# Fitting a minibinder to a helical face of a nucleotidyltransferase

A protein surface that mixes greasy and charged side chains poses a double problem. A binder has to cover the nonpolar parts closely, yet avoid burying a charge without a partner. The site studied here, a largely helical face of a nucleotidyltransferase from Bacteroidia, was such a surface, and the binder was a 65-residue minibinder.

Target sequence: MREDAKDQTRLLHILEAIDNICEFTEGVSFNEYKSNKILRFAIIKNLEIVGEAAYLITKTFRSSYPEIEWDAMIGMRHVLVHGYYQIKDEIVWATIQTELVPLKEKIKQCQTKDSVTNEN

Starting design: SMLERLIYLLKLLIQALEEAKEEKKNSDGDDKDEIEEYIEDILILIRVLIKRIRKEIEKIIKENQ

A model of the two together, with the target as the first chain:
Amino acid sequence: MREDAKDQTRLLHILEAIDNICEFTEGVSFNEYKSNKILRFAIIKNLEIVGEAAYLITKTFRSSYPEIEWDAMIGMRHVLVHGYYQIKDEIVWATIQTELVPLKEKIKQCQTKDSVTNEN
Amino acid sequence: SMLERLIYLLKLLIQALEEAKEEKKNSDGDDKDEIEEYIEDILILIRVLIKRIRKEIEKIIKENQ
Repeated sequence: MREDAKDQTRLLHILEAIDNICEFTEGVSFNEYKSNKILRFAIIKNLEIVGEAAYLITKTFRSSYPEIEWDAMIGMRHVLVHGYYQIKDEIVWATIQTELVPLKEKIKQCQTKDSVTNEN
Repeated sequence: SMLERLIYLLKLLIQALEEAKEEKKNSDGDDKDEIEEYIEDILILIRVLIKRIRKEIEKIIKENQ
């Protein structure tokens, strides 16, 4: 089985997880987020998907797109999903407000370029 | 502003780093190794965030020329 054939599926999973978080938090204030445990769990689950999908993407693919912070996506899951620190909710909220949209745009670019570039 | 939001996140990550370093002092064995891995991941996030902050500052500088 070709490992790199699954890279496109992993990119799709990352994009879908980011889209889910953006949809779930549209029009939501920080105070609403803090008081809504179901929403916080949904966000955490999708962040876990992002990090796990990034971890499963092949090293060859990751090397071709060094502008994407693959190690940060993987580490983000560890810090945000499994962290027990007092300010975890604040870190999660600040991260999704600042980092997800730029990440989504970079992932979309490599998804398109990979379709063209992989003919070699 | 986007810069203020990024600086706030950096402050939060530094706080998490300090908490992890303190927890590491009070741990041993397998727990210590896991905390060290967590510290490394926080540092990766901080490095990426610093790049984002620099880019935002350069955007502001360009807008004020």

Every structure and outcome below reflects a computer prediction, and none came from a laboratory.

The binder's first helix lay along target I87, I91, A94 and T98, while its second crossed target A72, G75, M76, H78 and V79. Target E69 and E99 supplied negative charge. Each trial made a pair of changes to the working design, the best one found up to that point. All changes were in the binder, and residues numbered 69 or higher belong to the target.

## Trial 1: L9P+Y38W

Binder L9 rested on target A94, and Y38 covered target H78, V79, G83 and Y85. Grafting L9P+Y38W onto the starting design greatly loosened its predicted grip. No reliable bound arrangement emerged. Proline lacks the backbone NH that a helix needs, making it the likelier culprit, although the larger tryptophan may also have fitted poorly.

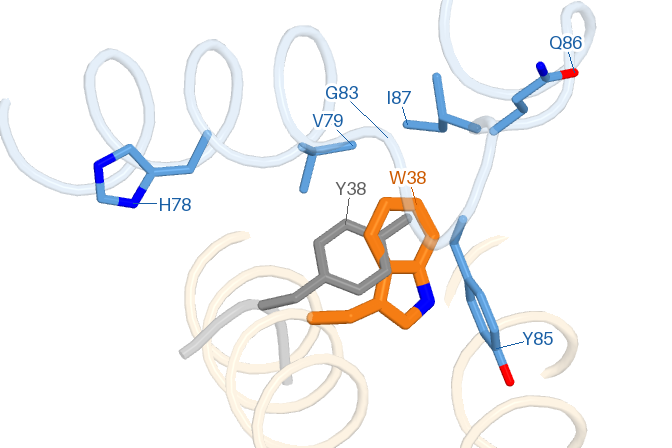
Y38W near target H78, V79, G83 and Y85, with the old side chain gray, the new one orange and target residues blue. These views use one predicted model apiece and draw its polar contacts as dashes; the text counts only contacts that most of the models share.

## Trial 2: R5Y+Q15M

Binder R5 touched target T98, and Q15 touched target I87. Relative to the working design, modelled binding after R5Y+Q15M moved sharply downward. Y5 spread across target A94, Q97 and T98, while M15 stayed on I87. These contacts did not explain the loss.

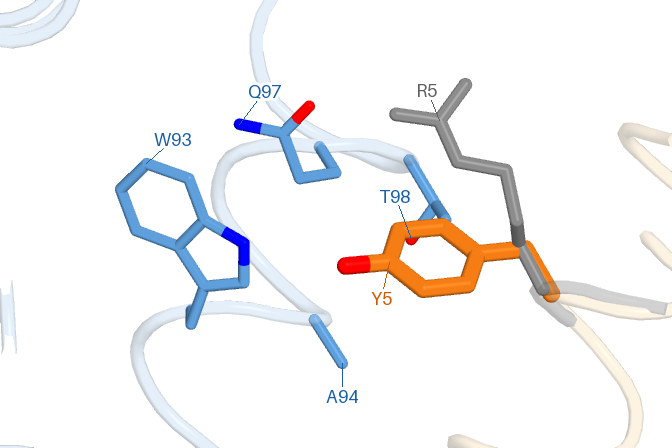
R5Y beside target A94, Q97 and T98.

## Trial 3: L9I+D41K

Binder L9 met target A94, while D41 lay against target G75 and H78 and hydrogen-bonded to the histidine. Judged against the working design, L9I+D41K conferred much weaker predicted binding.

I9 reached target A94 and T98, and K41 touched H78 and V79 without the hydrogen bond. The whole binder shifted: its E19 left target Y85 for a salt bridge with K88, and its Q15 and I42 lost their contacts. Lysine may have been too long for the space beside G75.

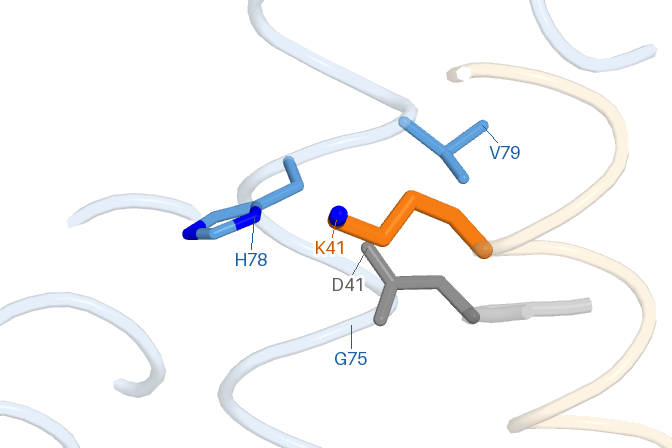
D41K facing target G75, H78 and V79.

## Trial 4: L12R+L45A

Binder L12 sat on target I87, E90 and I91, and L45 on target A72, M76 and V79. The computed verdict on L12R+L45A was strongly destabilizing for binding. The variant had no dependable placement. Arginine brought charge to a largely greasy patch and alanine removed nonpolar bulk, so either could have been responsible.

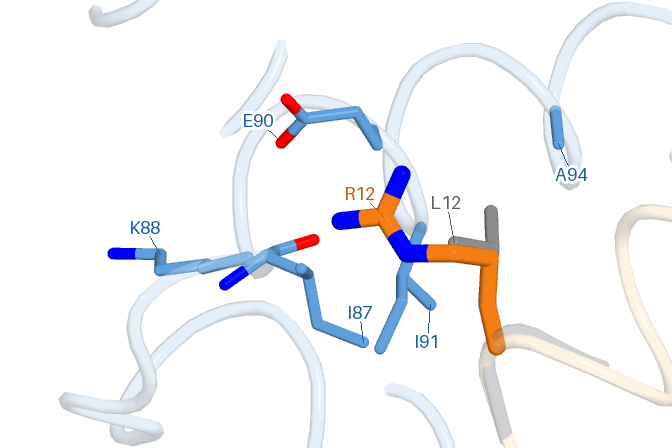
L12R, laid onto the earlier design's pose, near target I87, E90 and I91.

## Trial 5: E19W+D41E

Binder E19 leaned on target Y85, and D41 held its hydrogen bond to target H78. Applied to this binder, E19W+D41E was predicted to be highly detrimental. The docking became uncertain. Glutamate kept the charge but carried it one carbon farther out, perhaps too far, and the bulky tryptophan could also have interfered.

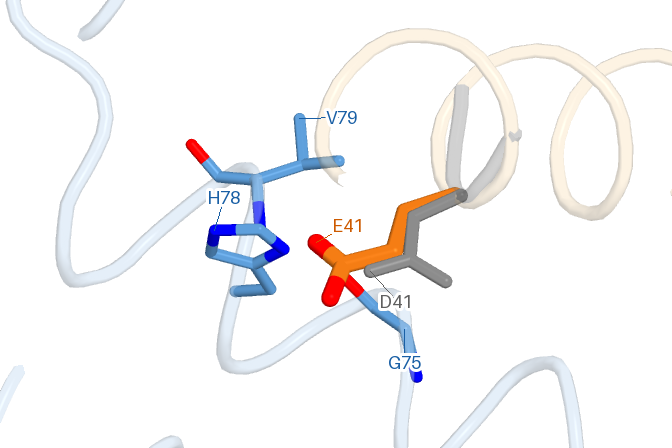
D41E, laid onto the earlier design's pose, beside target G75, H78 and V79.

## Trial 6: D41N+L45F

Binder D41 adjoined target G75 and H78, and L45 covered target A72, M76 and V79. By prediction, the D41N+L45F variant may well have bound less tightly than the working design.

N41 kept both neighbours but lacked the hydrogen bond. F45 left the leucine's patch for target T95, and the salt bridge from binder K51 to target E69 disappeared. The rigid ring probably could not sit where leucine had.

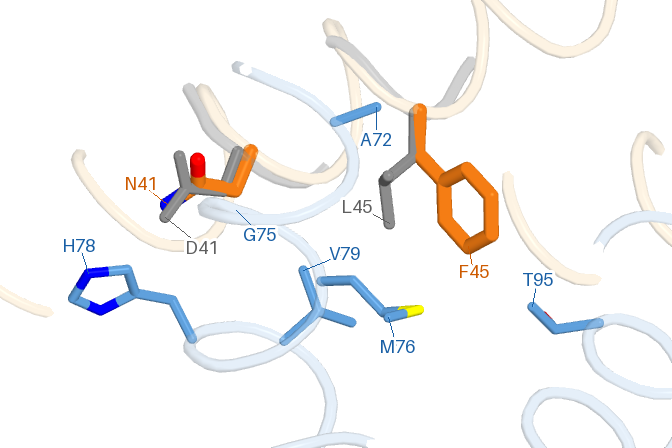
D41N+L45F among target A72, G75, M76, H78, V79 and T95.

## Trial 7: L49F+K51N

Binder L49 only grazed target E99, whereas K51 formed a salt bridge with target E69. Introducing L49F+K51N loosened the predicted grip severely. No convincing complex was found. Asparagine could not supply the positive charge, and phenylalanine may have crowded its surroundings, but the effects could not be separated.

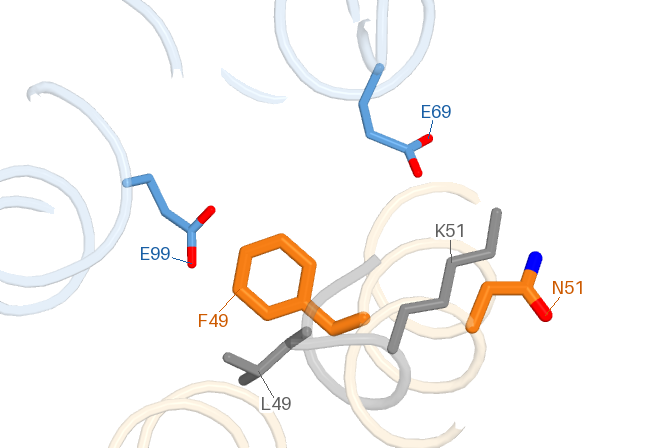
L49F+K51N near target E69 and E99.

## Trial 8: E34D+R52I

Binder E34 brushed target H78. Binder R52 hydrogen-bonded to the backbone of target T98 and formed a salt bridge with E99. After E34D+R52I, modelled binding fell far below that of the working design. The binder found no settled position. Isoleucine could make neither of arginine's polar interactions, which probably mattered more than shortening a peripheral acid.

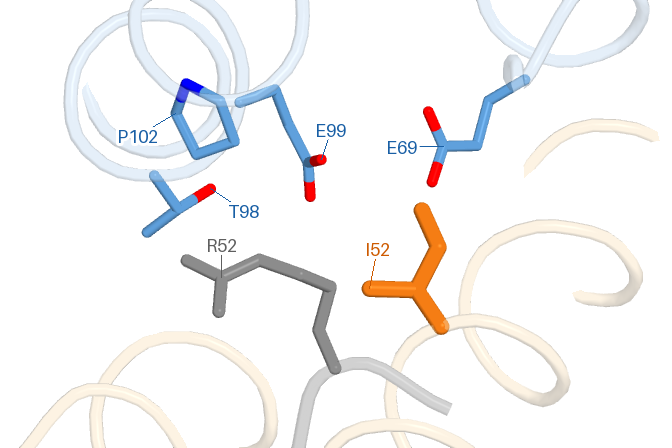
R52I near target T98, E99 and P102.

## Trial 9: A20K+R52A

Binder A20 had marginal contact with target Y85, and R52 engaged target T98 and E99. Compared with the working design, A20K+R52A conferred greatly diminished binding in the prediction. Again no pose could be trusted. A second failure without R52, this time with a different accompanying change, suggested that the arginine was an anchor.

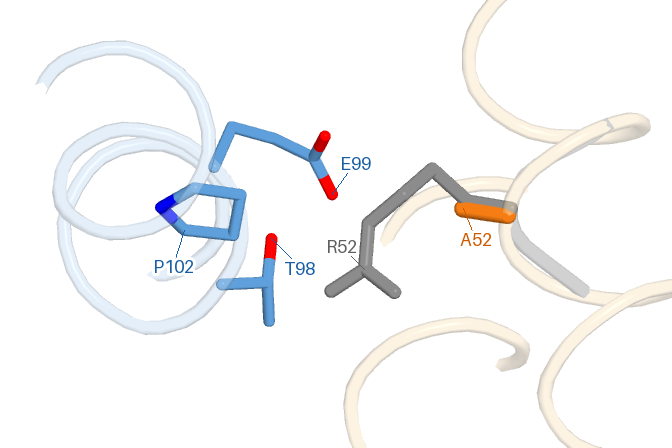
R52A, laid onto the earlier design's pose, near target T98, E99 and P102.

## Trial 10: L9F+Y38L

Binder L9 touched target A94, and Y38 spanned target H78, V79, G83 and Y85. The computed verdict on L9F+Y38L was stabilizing for binding, and the variant became the working design.

F9 extended over target A94, T95 and E99. L38 kept H78, V79 and G83 but gave up Y85, and binder L13 lost target I91. The phenyl ring plausibly covered the surface around the small alanine more fully, while leucine may have fitted more easily than tyrosine. Neither change could be credited alone.

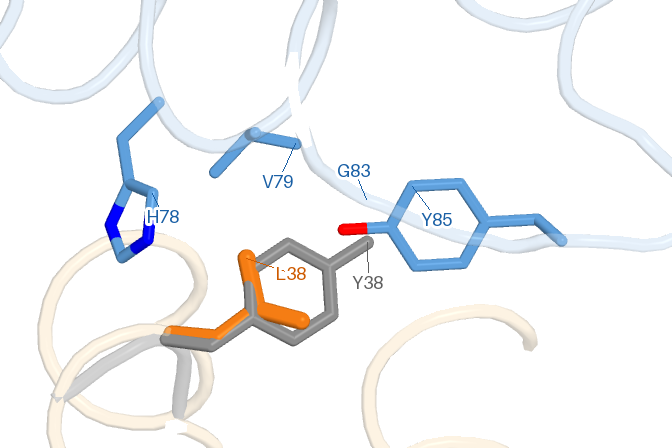
Y38L against target H78, V79, G83 and Y85.

## Trial 11: V48Y+K55E

Binder V48 contacted target E69 and A72, while K55 had no consistent partner. V48Y+K55E was predicted to be beneficial for binding, and both changes were carried forward.

Y48 retained the valine's contacts and reached target E99 with a hydrogen bond, while binder F9 lost its contact with that glutamate. E55 stayed clear of the target. Tyrosine probably suited this spot by offering a ring to the alanine and a hydroxyl to the acid, though an indirect contribution from E55 remained possible.

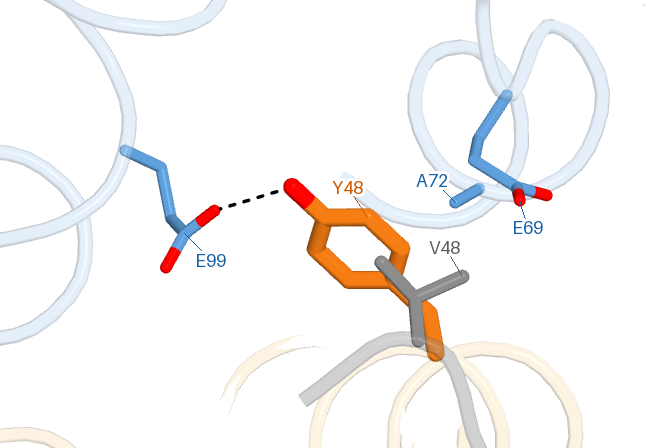
V48Y beside target E69, A72 and E99.

## Trial 12: F9M+I44V

Binder F9 now rested on target A94 and T95, and I44 on target D71 and A72. The prediction indicated that F9M+I44V may well have bound far less tightly than the working design.

M9 added target T98 and E99, V44 kept only D71, and binder R52 lost its hydrogen bond to the T98 backbone. Flexible methionine touched more residues, but perhaps gave less firm support than a flat ring.

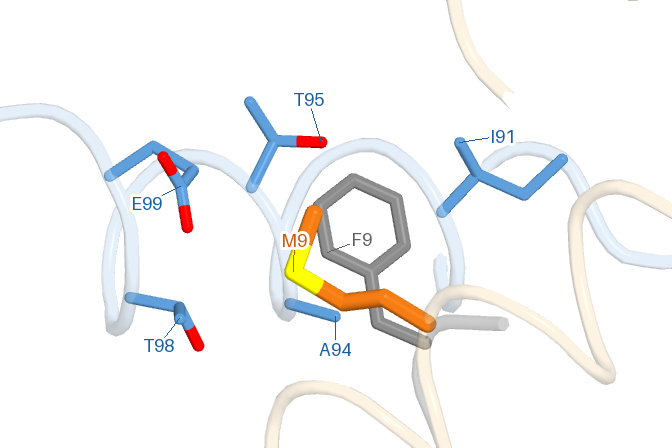
F9M near target A94, T95, T98 and E99.

## Trial 13: F9V+I42L

Binder F9 covered target A94 and T95, and I42 met target V79 and Y85. Putting F9V+I42L into the working design weakened its predicted hold drastically. No credible docking remained. Valine probably fell short of the surface the ring had covered, although the altered branching at position 42 may have contributed.

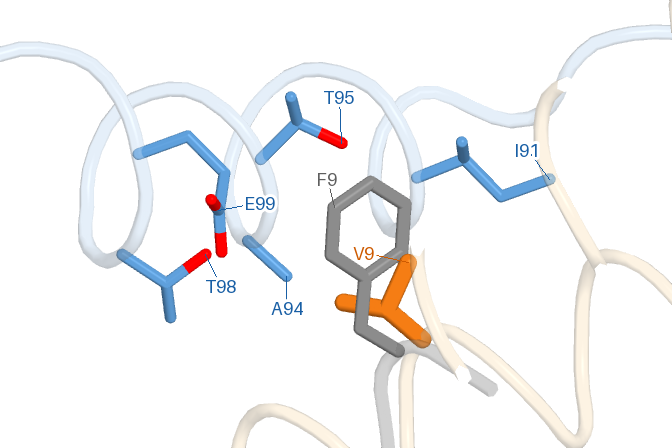
F9V near target I91, A94 and T95.

## Trial 14: A16L+D41N

Binder A16 touched target Y85, and D41 still lay on target G75 and H78, hydrogen-bonded to the latter. Modelled binding after A16L+D41N moved upward, making this the new working design.

L16 bridged target Y85 and I91, plausibly filling a nonpolar gap. N41 kept its neighbours without the hydrogen bond, so that bond appeared dispensable. Elsewhere, binder R5 gained target Q97, L38 traded target H78 for H82, and E19 let go of target Y85 and the Q86 backbone. The result also pointed to L45F as the likelier liability in trial 6, which had shared D41N.

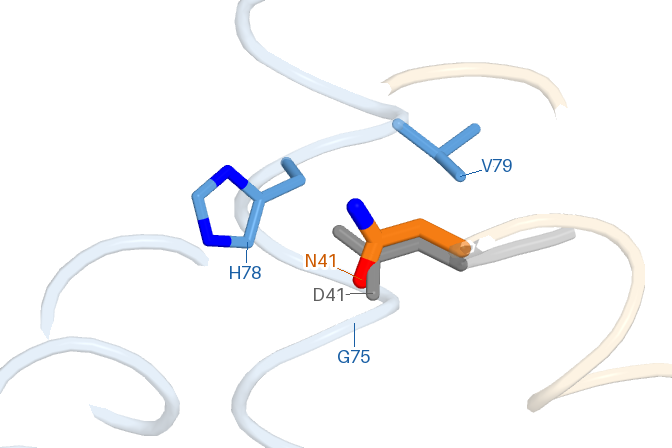
D41N against target G75, H78 and V79.

## Trial 15: F9Y+R52W

Binder F9 lay on target A94 and T95, while R52 bonded to target T98 and E99. Set against the working design, F9Y+R52W conferred far poorer predicted binding. The complex lost any well-defined arrangement. That matched the earlier replacements of R52, so little could be concluded about tyrosine at position 9.

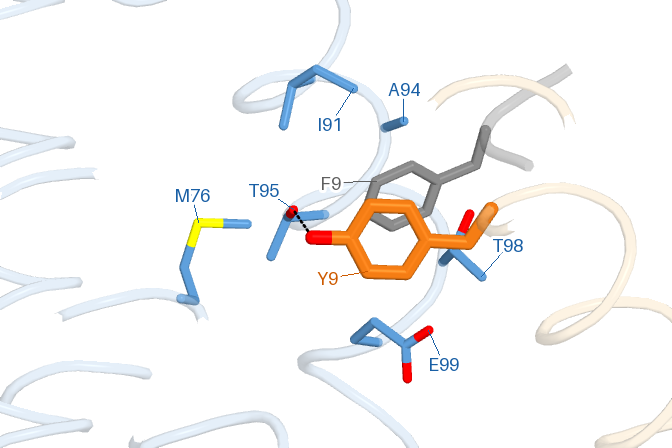
F9Y near target I91, A94, T95 and E99.

## Trial 16: N41E+L49Q

Binder N41 sat against target G75 and H78, and L49 skimmed target E99. N41E+L49Q was computed to be strongly destabilizing for binding.

Both new residues kept those contacts, while binder F9 gained target I91 and R5 lost target Q97. Such small differences hardly explained the drop. Still, longer side chains at position 41 had fared badly each time, and glutamine at 49 may have weakened the binder's own packing.

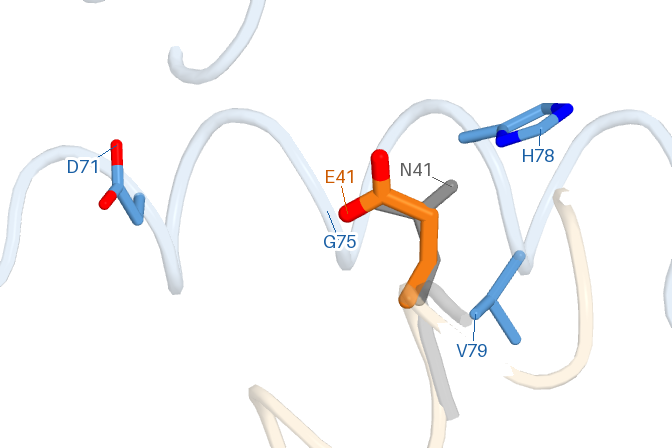
N41E beside target G75, H78 and V79.

## Trial 17: F9M+E23D

Binder F9 contacted target A94 and T95, and E23 just reached target H82. Applied to the working design, F9M+E23D was predicted to be very harmful to binding.

M9 kept the same partners and D23 had no lasting contact. Binder E37 picked up target H78, while R5 lost target Q97. Methionine had now accompanied a large loss in different pairings, suggesting that the ring's shape mattered.

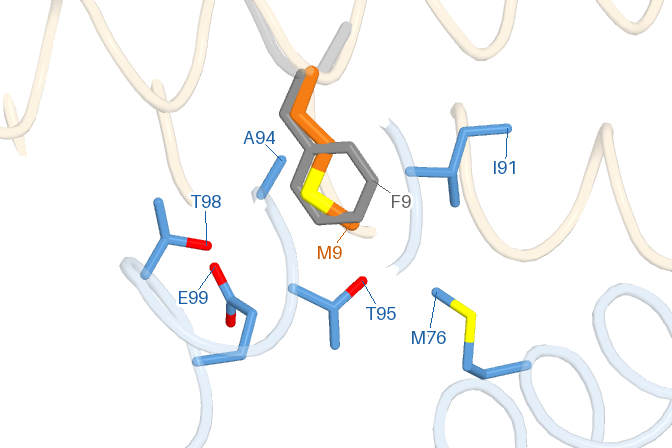
F9M against target A94 and T95.

## Trial 18: I44V+K51Y

Binder I44 touched target D71, and K51 paired with target E69. As modelled, I44V+K51Y may well have bound about as tightly as the working design, which was retained.

V44 still met D71, while Y51 made no stable contact. The lost salt bridge was therefore apparently expendable in this design. Tolerance of valine also made F9M the likelier cause of the loss in trial 12.

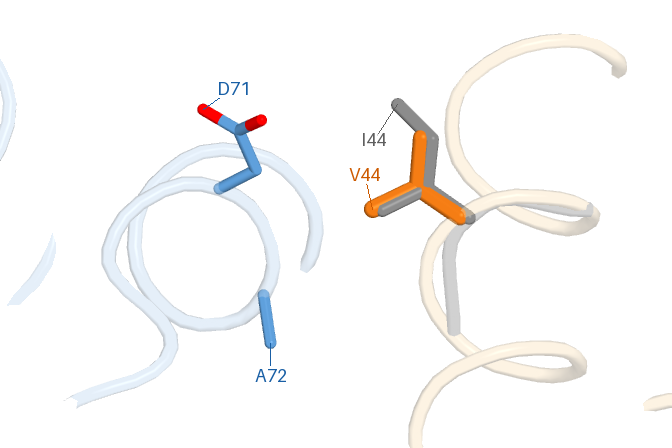
I44V near target D71 and A72.

## The best design

The best design came from trial 14 and carried L9F+A16L+Y38L+D41N+V48Y+K55E. Its predicted binding was far better than that of the start, and its interface was modelled with confidence.

Final design: SMLERLIYFLKLLIQLLEEAKEEKKNSDGDDKDEIEELIENILILIRYLIKRIREEIEKIIKENQ

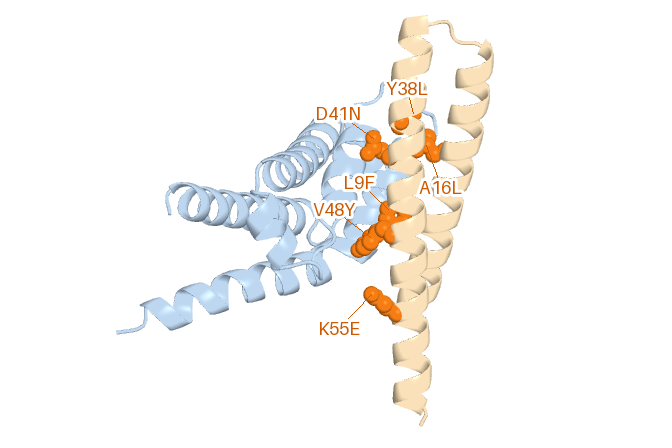
The final complex, with the target pale blue, the binder pale orange and side chains that differ from the start as orange spheres.

## What this target wants from a binder

The predictions favored a nonpolar centre with well-placed polar partners beside it, though paired changes made each assignment an inference. On the binder's first helix, they favored phenylalanine at 9 over target A94 and T95, leucine at 12 against I87 and I91, and leucine at 16 between Y85 and I91. On the second, they favored leucines at 38 and 45 around target V79, with a short polar residue such as asparagine at 41 facing G75 and H78.

Target E99 was best served by binder Y48 and R52, the arginine also holding the backbone of target T98. Binder positions 44 and 51 appeared more forgiving.

The predictions argued against replacing R52, putting proline in a helix, or exchanging F9 for methionine or valine. They also disfavored charge at 12, long charged side chains at 41, and either alanine or phenylalanine at 45.